# Designing a minibinder against an LtfC/p132/Gp6 beta-sandwich protein

The target is an LtfC/p132/Gp6 beta-sandwich domain-containing protein from Nocardia.

Target sequence: MAIGRAPIREKLILTLEADFVHTIRLPTNRTFPSGTTIVLRFYPPGKTNTTQSIGQFSATVYPDRAEWKVESTQIDAIPDRAHYRIYVAYPEVPPLDHCWFVGDVSRQQ

Starting binder sequence: MTMEEFVEELESYNDPELKAQVPEAKKYLKEYKKSKGKGDMQTHFFGFIAFMMLLDEKRAQEAAQ

Structure prediction before any mutation:
């Protein structure tokens, strides 16, 4: 039986007036399973509001990496101390089944 | 779960492929903390952790065979 695993808690850094250009890059010769989707969701500050996102951005998933390129006009709306989650889904499993990362947004500036 | 807790948990498994990655994971974790999670380190660190998540999932699937 597959092991349930708590997501990794880590800060996500956003820079004011900059596009959000982030890559999750796998090590050499490693690939995401075919059909993988990865979504970054933001939620309001306050831990009780994880059911309603204030921003959602799908990565472009290549075999060796997942990339976000989100215009600053969209990402600047995400406040400091917003909560984020990164969900990963495979073709045989509904989206958002696997939460790999969680944490708070830290705006630089 | 912290990154340190995740790496320690994977180290406790008897999976050679996961155990082989632990020394590099610990080294990278130290460098990530020194950089305070800045820019490129955040990108590569998340990538390395994502890789360990994929390995762990592969281990779990193989144990089910």
């Amino acid at each position: 039986m597959a092991i349930g695993r708590a997501p990794i808690r880590e800060k996500l850094i956003l820079t004011l007036e900059a596009d959000f250009v982030h890559t999750i890059r796998l090590p050499t010769n490693r690939t995401f399973p075919s059909g993988t989707t990865i979504v970054l969701r933001f939620y309001p500050p306050g831990k009780t509001n994880t059911t309603q996102s204030i921003g959602q951005f799908s990565a472009t998933v290549y075999p060796d990496r997942a990339e976000w390129k989100v215009e600053s006009t969209q990402i600047d709306a995400i406040p400091d101390r917003a909560h984020y989650r990164i969900y990963v889904a495979y073709p045989e499993v509904p989206p958002l089944d696997h939460c790999w990362f969680v944490g708070d947004v830290s705006r630089q500036q | 779960m912290t990154m340190e807790e995740f790496v320690e948990e994977l180290e406790s498994y008897n999976d050679p492929e996961l155990k082989a990655q632990v020394p590099e994971a610990k080294k990278y974790l130290k460098e990530y903390k020194k950089s305070k999670g800045k820019g490129d380190m955040q990108t590569h660190f998340f990538g390395f952790i994502a890789f360990m998540m994929l390995l762990d999932e592969k281990r779990a699937q193989e144990a089910a065979q």

Every structure and every effect on binding described here is a computer prediction, not a measurement.

## Around the target's H22 and R5

Mutant 1. What happens with Q42→L, in the binder's third helix?

Result: Computed binding stays about level, and the starting sequence remains the working design. Glutamine rests against the target's H22, while leucine also reaches L12 and F20 in the target's strands. A nonpolar side chain suits these neighbours, but the wider contact brings no evident advantage.

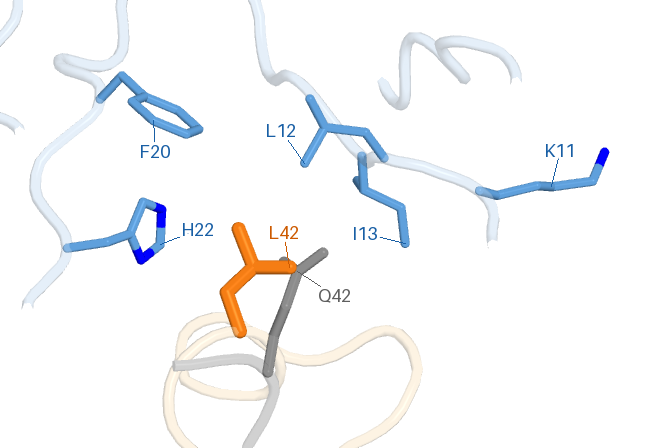
Q42→L beside the target's L12, F20 and H22, with the old side chain in gray, the new one in orange and target residues in blue. In every panel, a dashed line is a polar contact in that particular model; the text goes by what most predictions agree on, which may be fewer bonds.

Mutant 2. How does E9→Q, in the binder's first helix, fare?

Result: It is predicted to be harmless, but with no gain it is not kept. Glutamate forms a salt bridge with the target's R5, whereas neutral glutamine finds no lasting partner. That charge pair seems to contribute little.

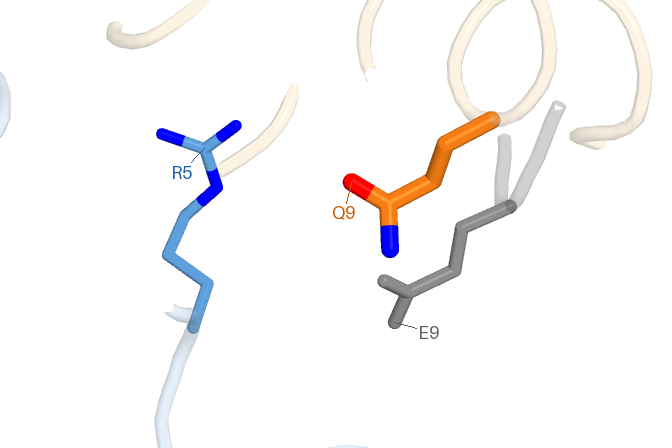
E9→Q, shown with the target's R5.

Mutant 3. What do F6→A, E9→M and Q42→M do together?

Result: The mutant ranks alongside the working design, which stays as it is. Alanine 6 keeps phenylalanine's contact with the target's I8 but lets go of its R5, and methionine 9 gives up the salt bridge to that arginine. Methionine 42 extends from the target's H22 to its L12 and I13. The binder also shifts on the target, so losses and gains may cancel, or each may be small.

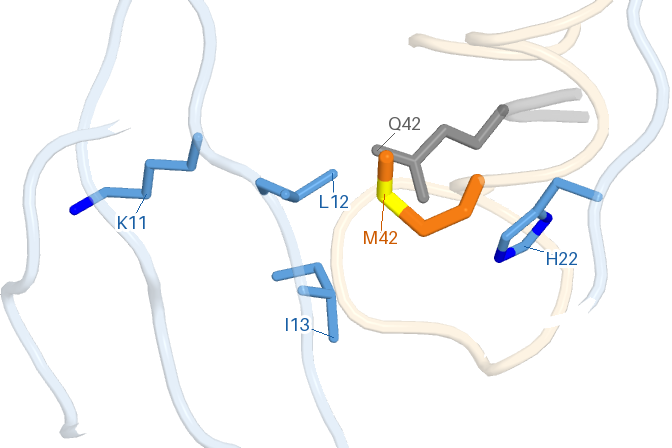
Q42→M with the target's K11, L12, I13 and H22.

Mutant 4. What is the effect of T43→D, in the third helix?

Result: Computed binding hardly moves, and threonine stays. It lies against the target's T23, while aspartate makes no persistent contact. Elsewhere, the binder's A50 meets the target's L26 and its E57 pairs with the target's R30. The T23 contact appears dispensable.

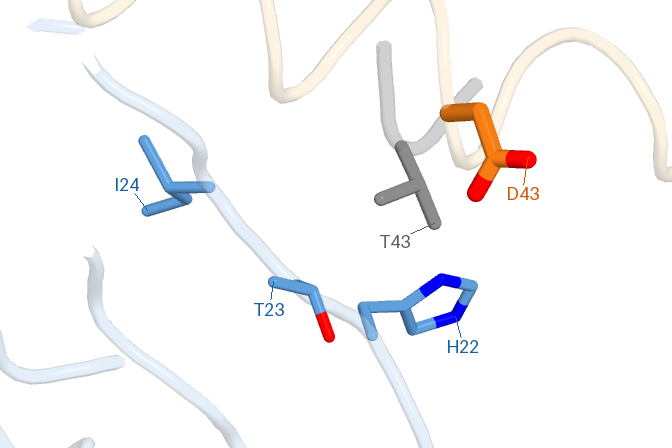
T43→D near the target's H22, T23 and I24.

Mutant 5. How does R59→Y, near the binder's C-terminus, compare?

Result: It ranks about the same and is set aside. The binder's arginine sits near the target's R5, placing like charges together. Tyrosine removes that pairing without settling on the target, which suggests that any repulsion costs little.

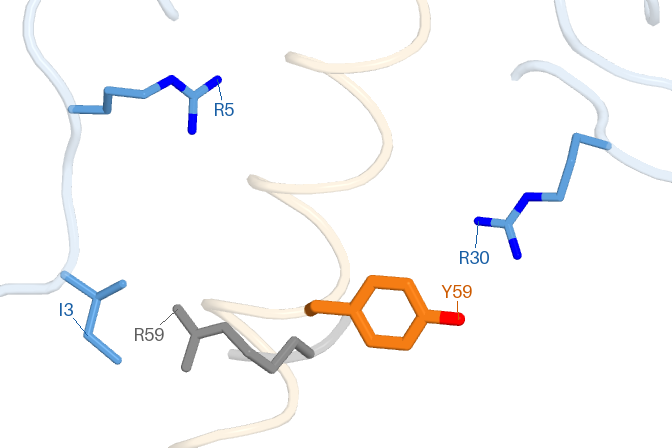
R59→Y with the target's I3, R5 and R30.

## The third helix along the target's strands and loops

Mutant 6. What follows from combining Q42→N, F45→M and M53→L?

Result: Computed binding goes up, and all three changes enter the working design. Where glutamine 42 only leans on the target's H22, the shorter asparagine hydrogen-bonds to that histidine and to the backbone of the target's I13, and lies against both residues. Phenylalanine 45 just grazes the target's E10, whereas flexible methionine settles against E10 and F101. At position 53, leucine trades methionine's contacts with the target's I8 and W100 for a largely nonpolar patch of loop residues: L26, F32, P33 and Y90.

The binder's M41 also comes to rest on the target's E10 and K11, and its K36 forms a salt bridge with that glutamate. Both hydrogen bonding and nonpolar fit plausibly help, but this mutant cannot separate the three changes.

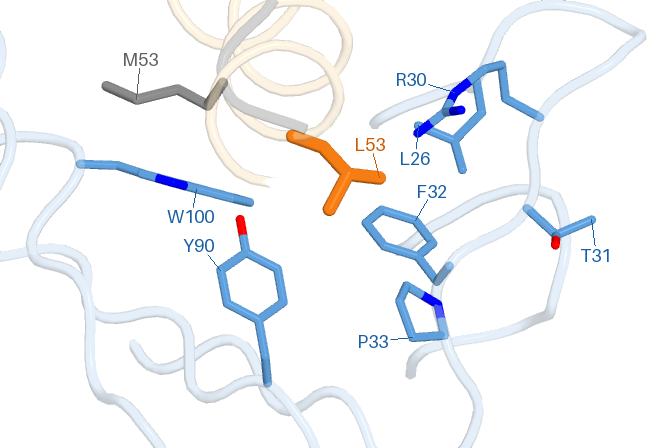
M53→L among the target's L26, F32, P33, Y90 and W100.

Mutant 7. What does L54→V do?

Result: The change is predicted to be harmless, though no better, so leucine remains. In the working design, leucine 54 lies against the target's loop residue R30, and valine does the same. A smaller aliphatic side chain is apparently enough here.

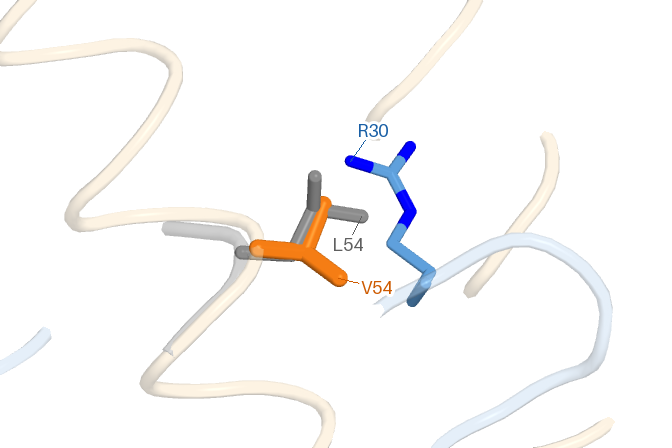
L54→V beside the target's R30.

Mutant 8. How does the binder respond to F46→L?

Result: This mutant ranks higher and becomes the working design. Phenylalanine touches the target's L12, F20, H22, W68 and I86, all in strands, while leucine retains only H22 and W68. Farther away, the binder's M1 gains contact with the target's R5, and its Q21 with the target's P27. The local contacts do not explain the gain. Perhaps a smaller side chain lets the helix sit more comfortably against the strands.

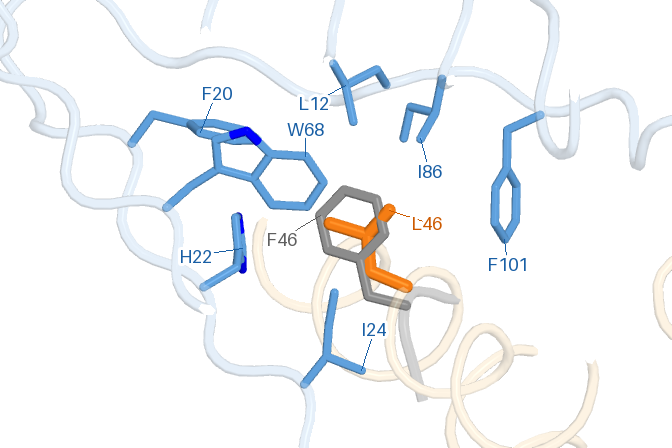
F46→L with the target's L12, F20, H22, W68 and I86.

Mutant 9. What is the joint effect of M41→R, N42→M and M52→W?

Result: Computed binding goes down, and none of the changes is kept. Methionine 41 spans the target's E10, K11 and I13, but arginine only brushes I13. Methionine 42 touches the target's L12 and I13 and loses asparagine's hydrogen bonds. Tryptophan 52 keeps the target's R5, I8 and W100 as neighbours and exchanges F101 for P7. The losses at 41 and 42 are plausible causes, although the bulk at 52 could also matter.

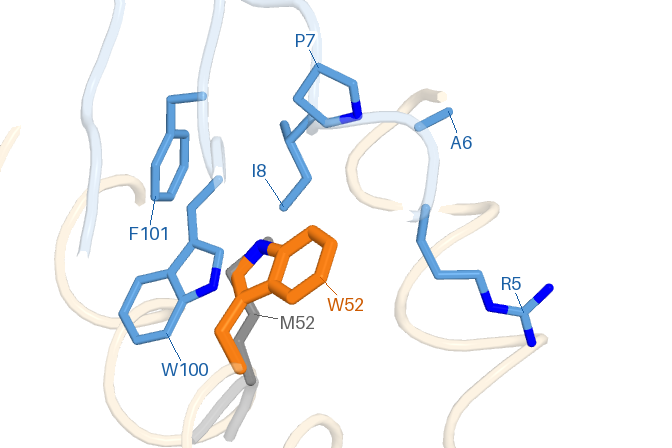
M52→W amid the target's R5, P7, I8, W100 and F101.

Mutant 10. Where does L54→W rank?

Result: It ranks far lower, and leucine stays. Leucine rests on the target's R30, but with tryptophan the binder cannot be placed reliably, so there are no new contacts to interpret. Since valine is tolerated, a reasonable inference is that the large, rigid indole does not fit beside this loop.

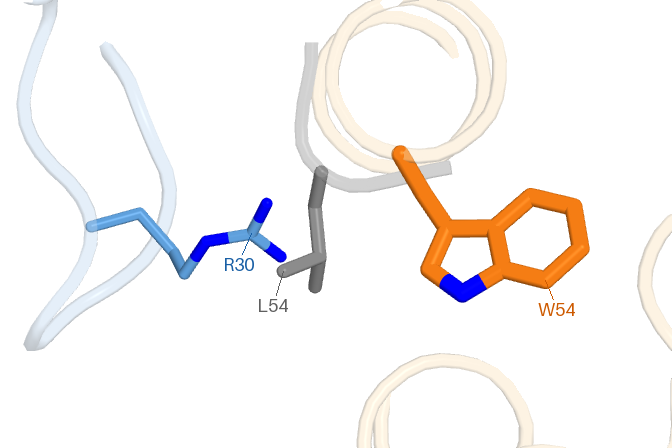
L54→W, shown with the target's R30.

Mutant 11. What happens with M41→I alone?

Result: It is predicted to be harmful and is dropped. Isoleucine holds on to the target's I13 but loses methionine's contacts with E10 and K11. Both side chains are nonpolar, so the shorter, branched shape is the likely problem. Arginine's poor contact in mutant 9 suggests that length alone is not enough either.

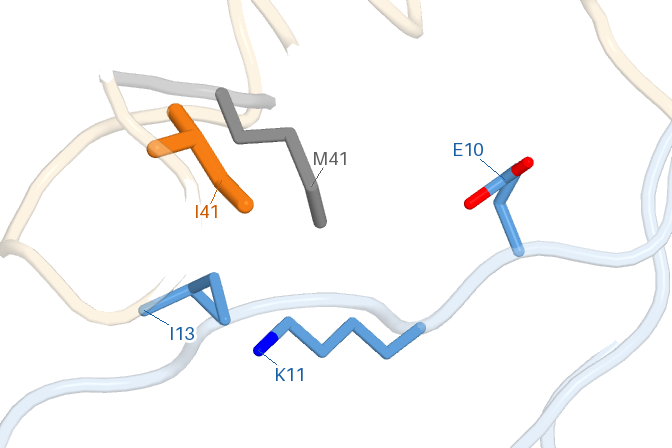
M41→I next to the target's E10, K11 and I13.

## Toward the ends of the third helix

Mutant 12. What does D56→N do to computed binding?

Result: It goes up, and N56 joins the working design. Aspartate forms a salt bridge with the target's R5 and a hydrogen bond with its Y90, whereas asparagine only skims the target's I3, Y90 and W100. Meanwhile, the binder's E9 pairs with the target's R5, and its F48 meets the target's I8. The contacts at 56 do not account for the improvement. One possibility is that a neutral amide is easier than a carboxylate to draw out of water beside these largely nonpolar residues.

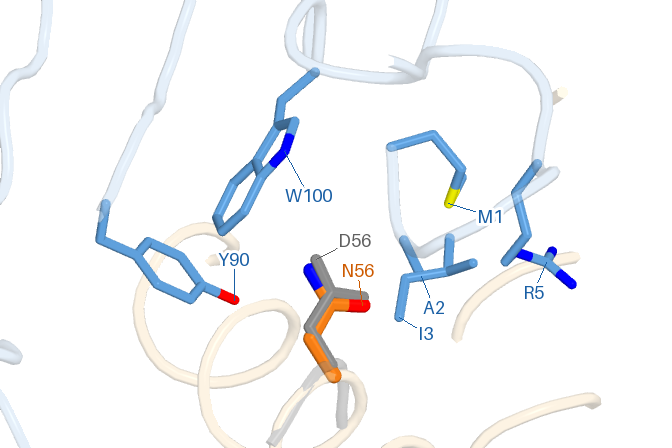
D56→N with the target's I3, R5, Y90 and W100.

Mutant 13. How does G39→P, at the start of the third helix, fare?

Result: The change is predicted to be helpful and is carried forward. Glycine scarcely reaches the target's I13 and H22, while the proline ring sits against I13. The binder's nearby G37 also gains a backbone hydrogen bond to the target's Q108. Proline often suits the first turn of a helix, so it may steady the backbone as well as add nonpolar contact.

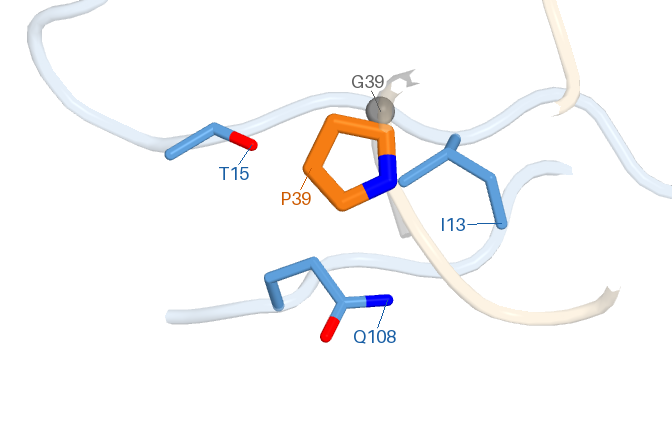
G39→P near the target's I13, T15 and Q108.

Mutant 14. What comes of T43→S?

Result: The ranking is essentially unchanged, and threonine is retained. In this working design it hydrogen-bonds to the target's H22, and serine's hydroxyl does likewise. Threonine's extra methyl group seems unimportant.

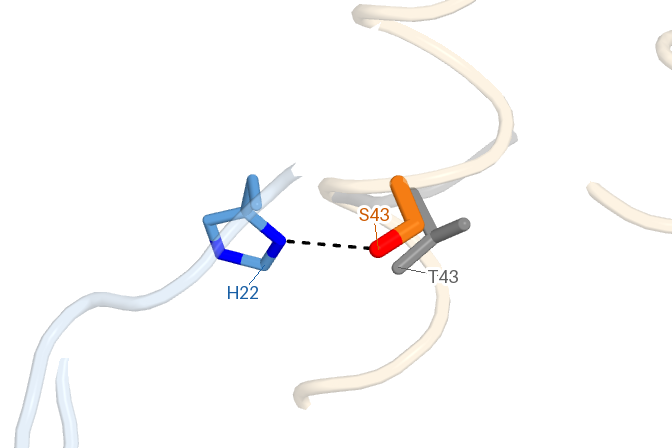
T43→S beside the target's H22.

## The target's loop at I8 and E10

Mutant 15. How does M3→L, in the first helix, compare?

Result: Computed binding holds steady, so the working design keeps methionine. Either side chain lies against the target's I8, suggesting that a medium-sized nonpolar residue is sufficient. Small rearrangements elsewhere, including a hydrogen bond from the binder's N56 to the target's Y90, bring no net benefit.

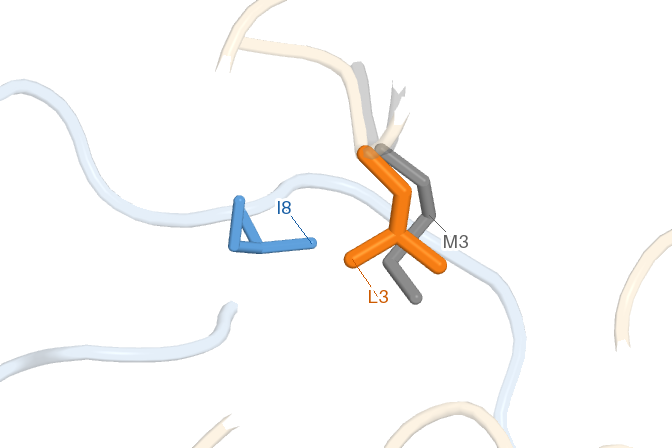
M3→L with the target's I8.

Mutant 16. What is the effect of Y32→F, in the second helix?

Result: It is predicted to be neutral and is not adopted. Tyrosine both rests on the target's E10 and hydrogen-bonds to it. Phenylalanine keeps the ring contact without the hydroxyl, so that hydrogen bond appears to be optional.

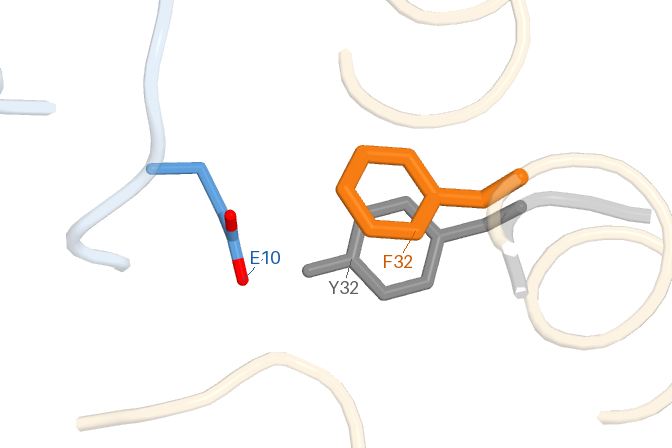
Y32→F next to the target's E10.

## The patches at the target's W100 and I13

Mutant 17. What happens with N56→W?

Result: The mutant ranks lower, and asparagine stays. Asparagine only grazes the target's Y90 and W100, while tryptophan presses against both and against the target's I3. However, the binder's F48 loses contact with the target's I8, so the large ring may disturb how the helix sits. Taken with the aspartate comparison, this points to a preference for a small, neutral side chain.

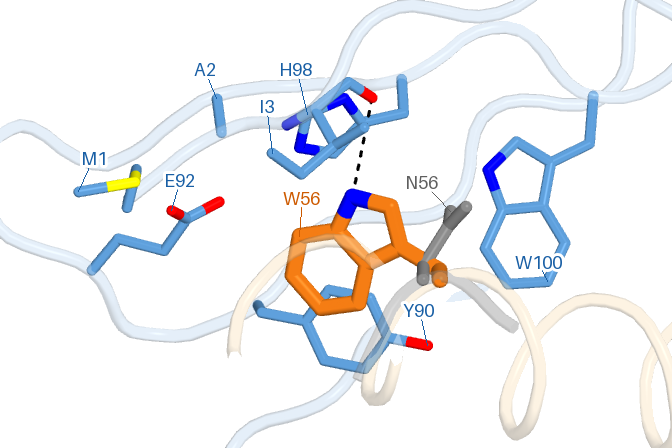
N56→W among the target's I3, Y90 and W100.

Mutant 18. What does N42→S do?

Result: Computed binding goes down sharply, and the working design keeps asparagine. Serine preserves the hydrogen bond to the backbone of the target's I13, but loses the one to its H22 and the packing against both. The binder's P39, F48 and L53 also lose contact with the target's I13, I8 and P33, respectively. Asparagine's amide seems to bridge the target's strands in a way that helps position the whole helix.

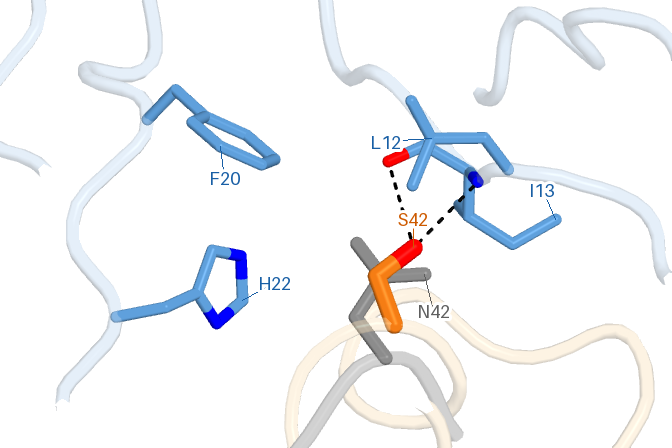
N42→S with the target's L12, I13, F20 and H22.

## The whole interface

The best design is mutant 13, which ranks far higher than the start. It carries G39→P, Q42→N, F45→M, F46→L, M53→L and D56→N, and its interface is predicted with confidence.

Final binder sequence: MTMEEFVEELESYNDPELKAQVPEAKKYLKEYKKSKGKPDMNTHMLGFIAFMLLLNEKRAQEAAQ

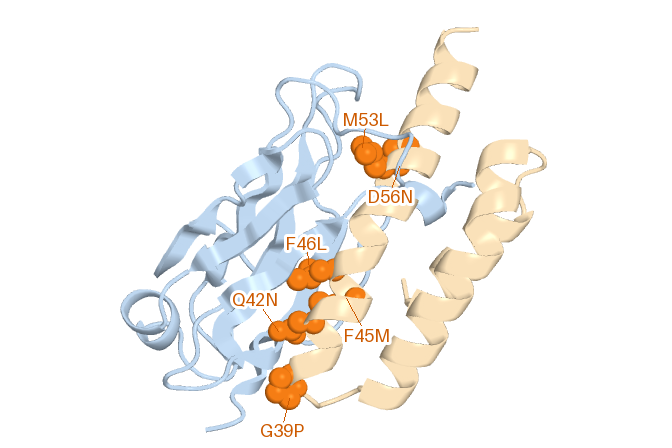
The final complex, with the target in pale blue, the binder in pale orange and side chains that differ from the start as orange spheres.

The predictions favor a binder whose third helix carries most of the interface. Near the start of that helix, they favor proline at 39 against the target's I13, a long, flexible, nonpolar methionine at 41, and above all asparagine at 42, hydrogen-bonded to the target's I13 backbone and H22.

Farther along, they favor nonpolar side chains of moderate size. Leucine is preferred to phenylalanine at 46, facing the target's H22 and W68. The binder's M45, I49 and M52 cover the target's F101, and its L53 sits among the target's L26, F32, P33, Y90 and W100, although none of these binder positions is tested alone. Position 56 does best with small, neutral asparagine.

The predictions tolerate conservative changes at binder positions 3, 32, 43 and 54, and removal of the charge at 9 or 59. They argue against tryptophan at 54 or 56, isoleucine at 41 and serine at 42. On this target, they favor a side chain of fitting size and chemistry over one that simply touches more of the surface.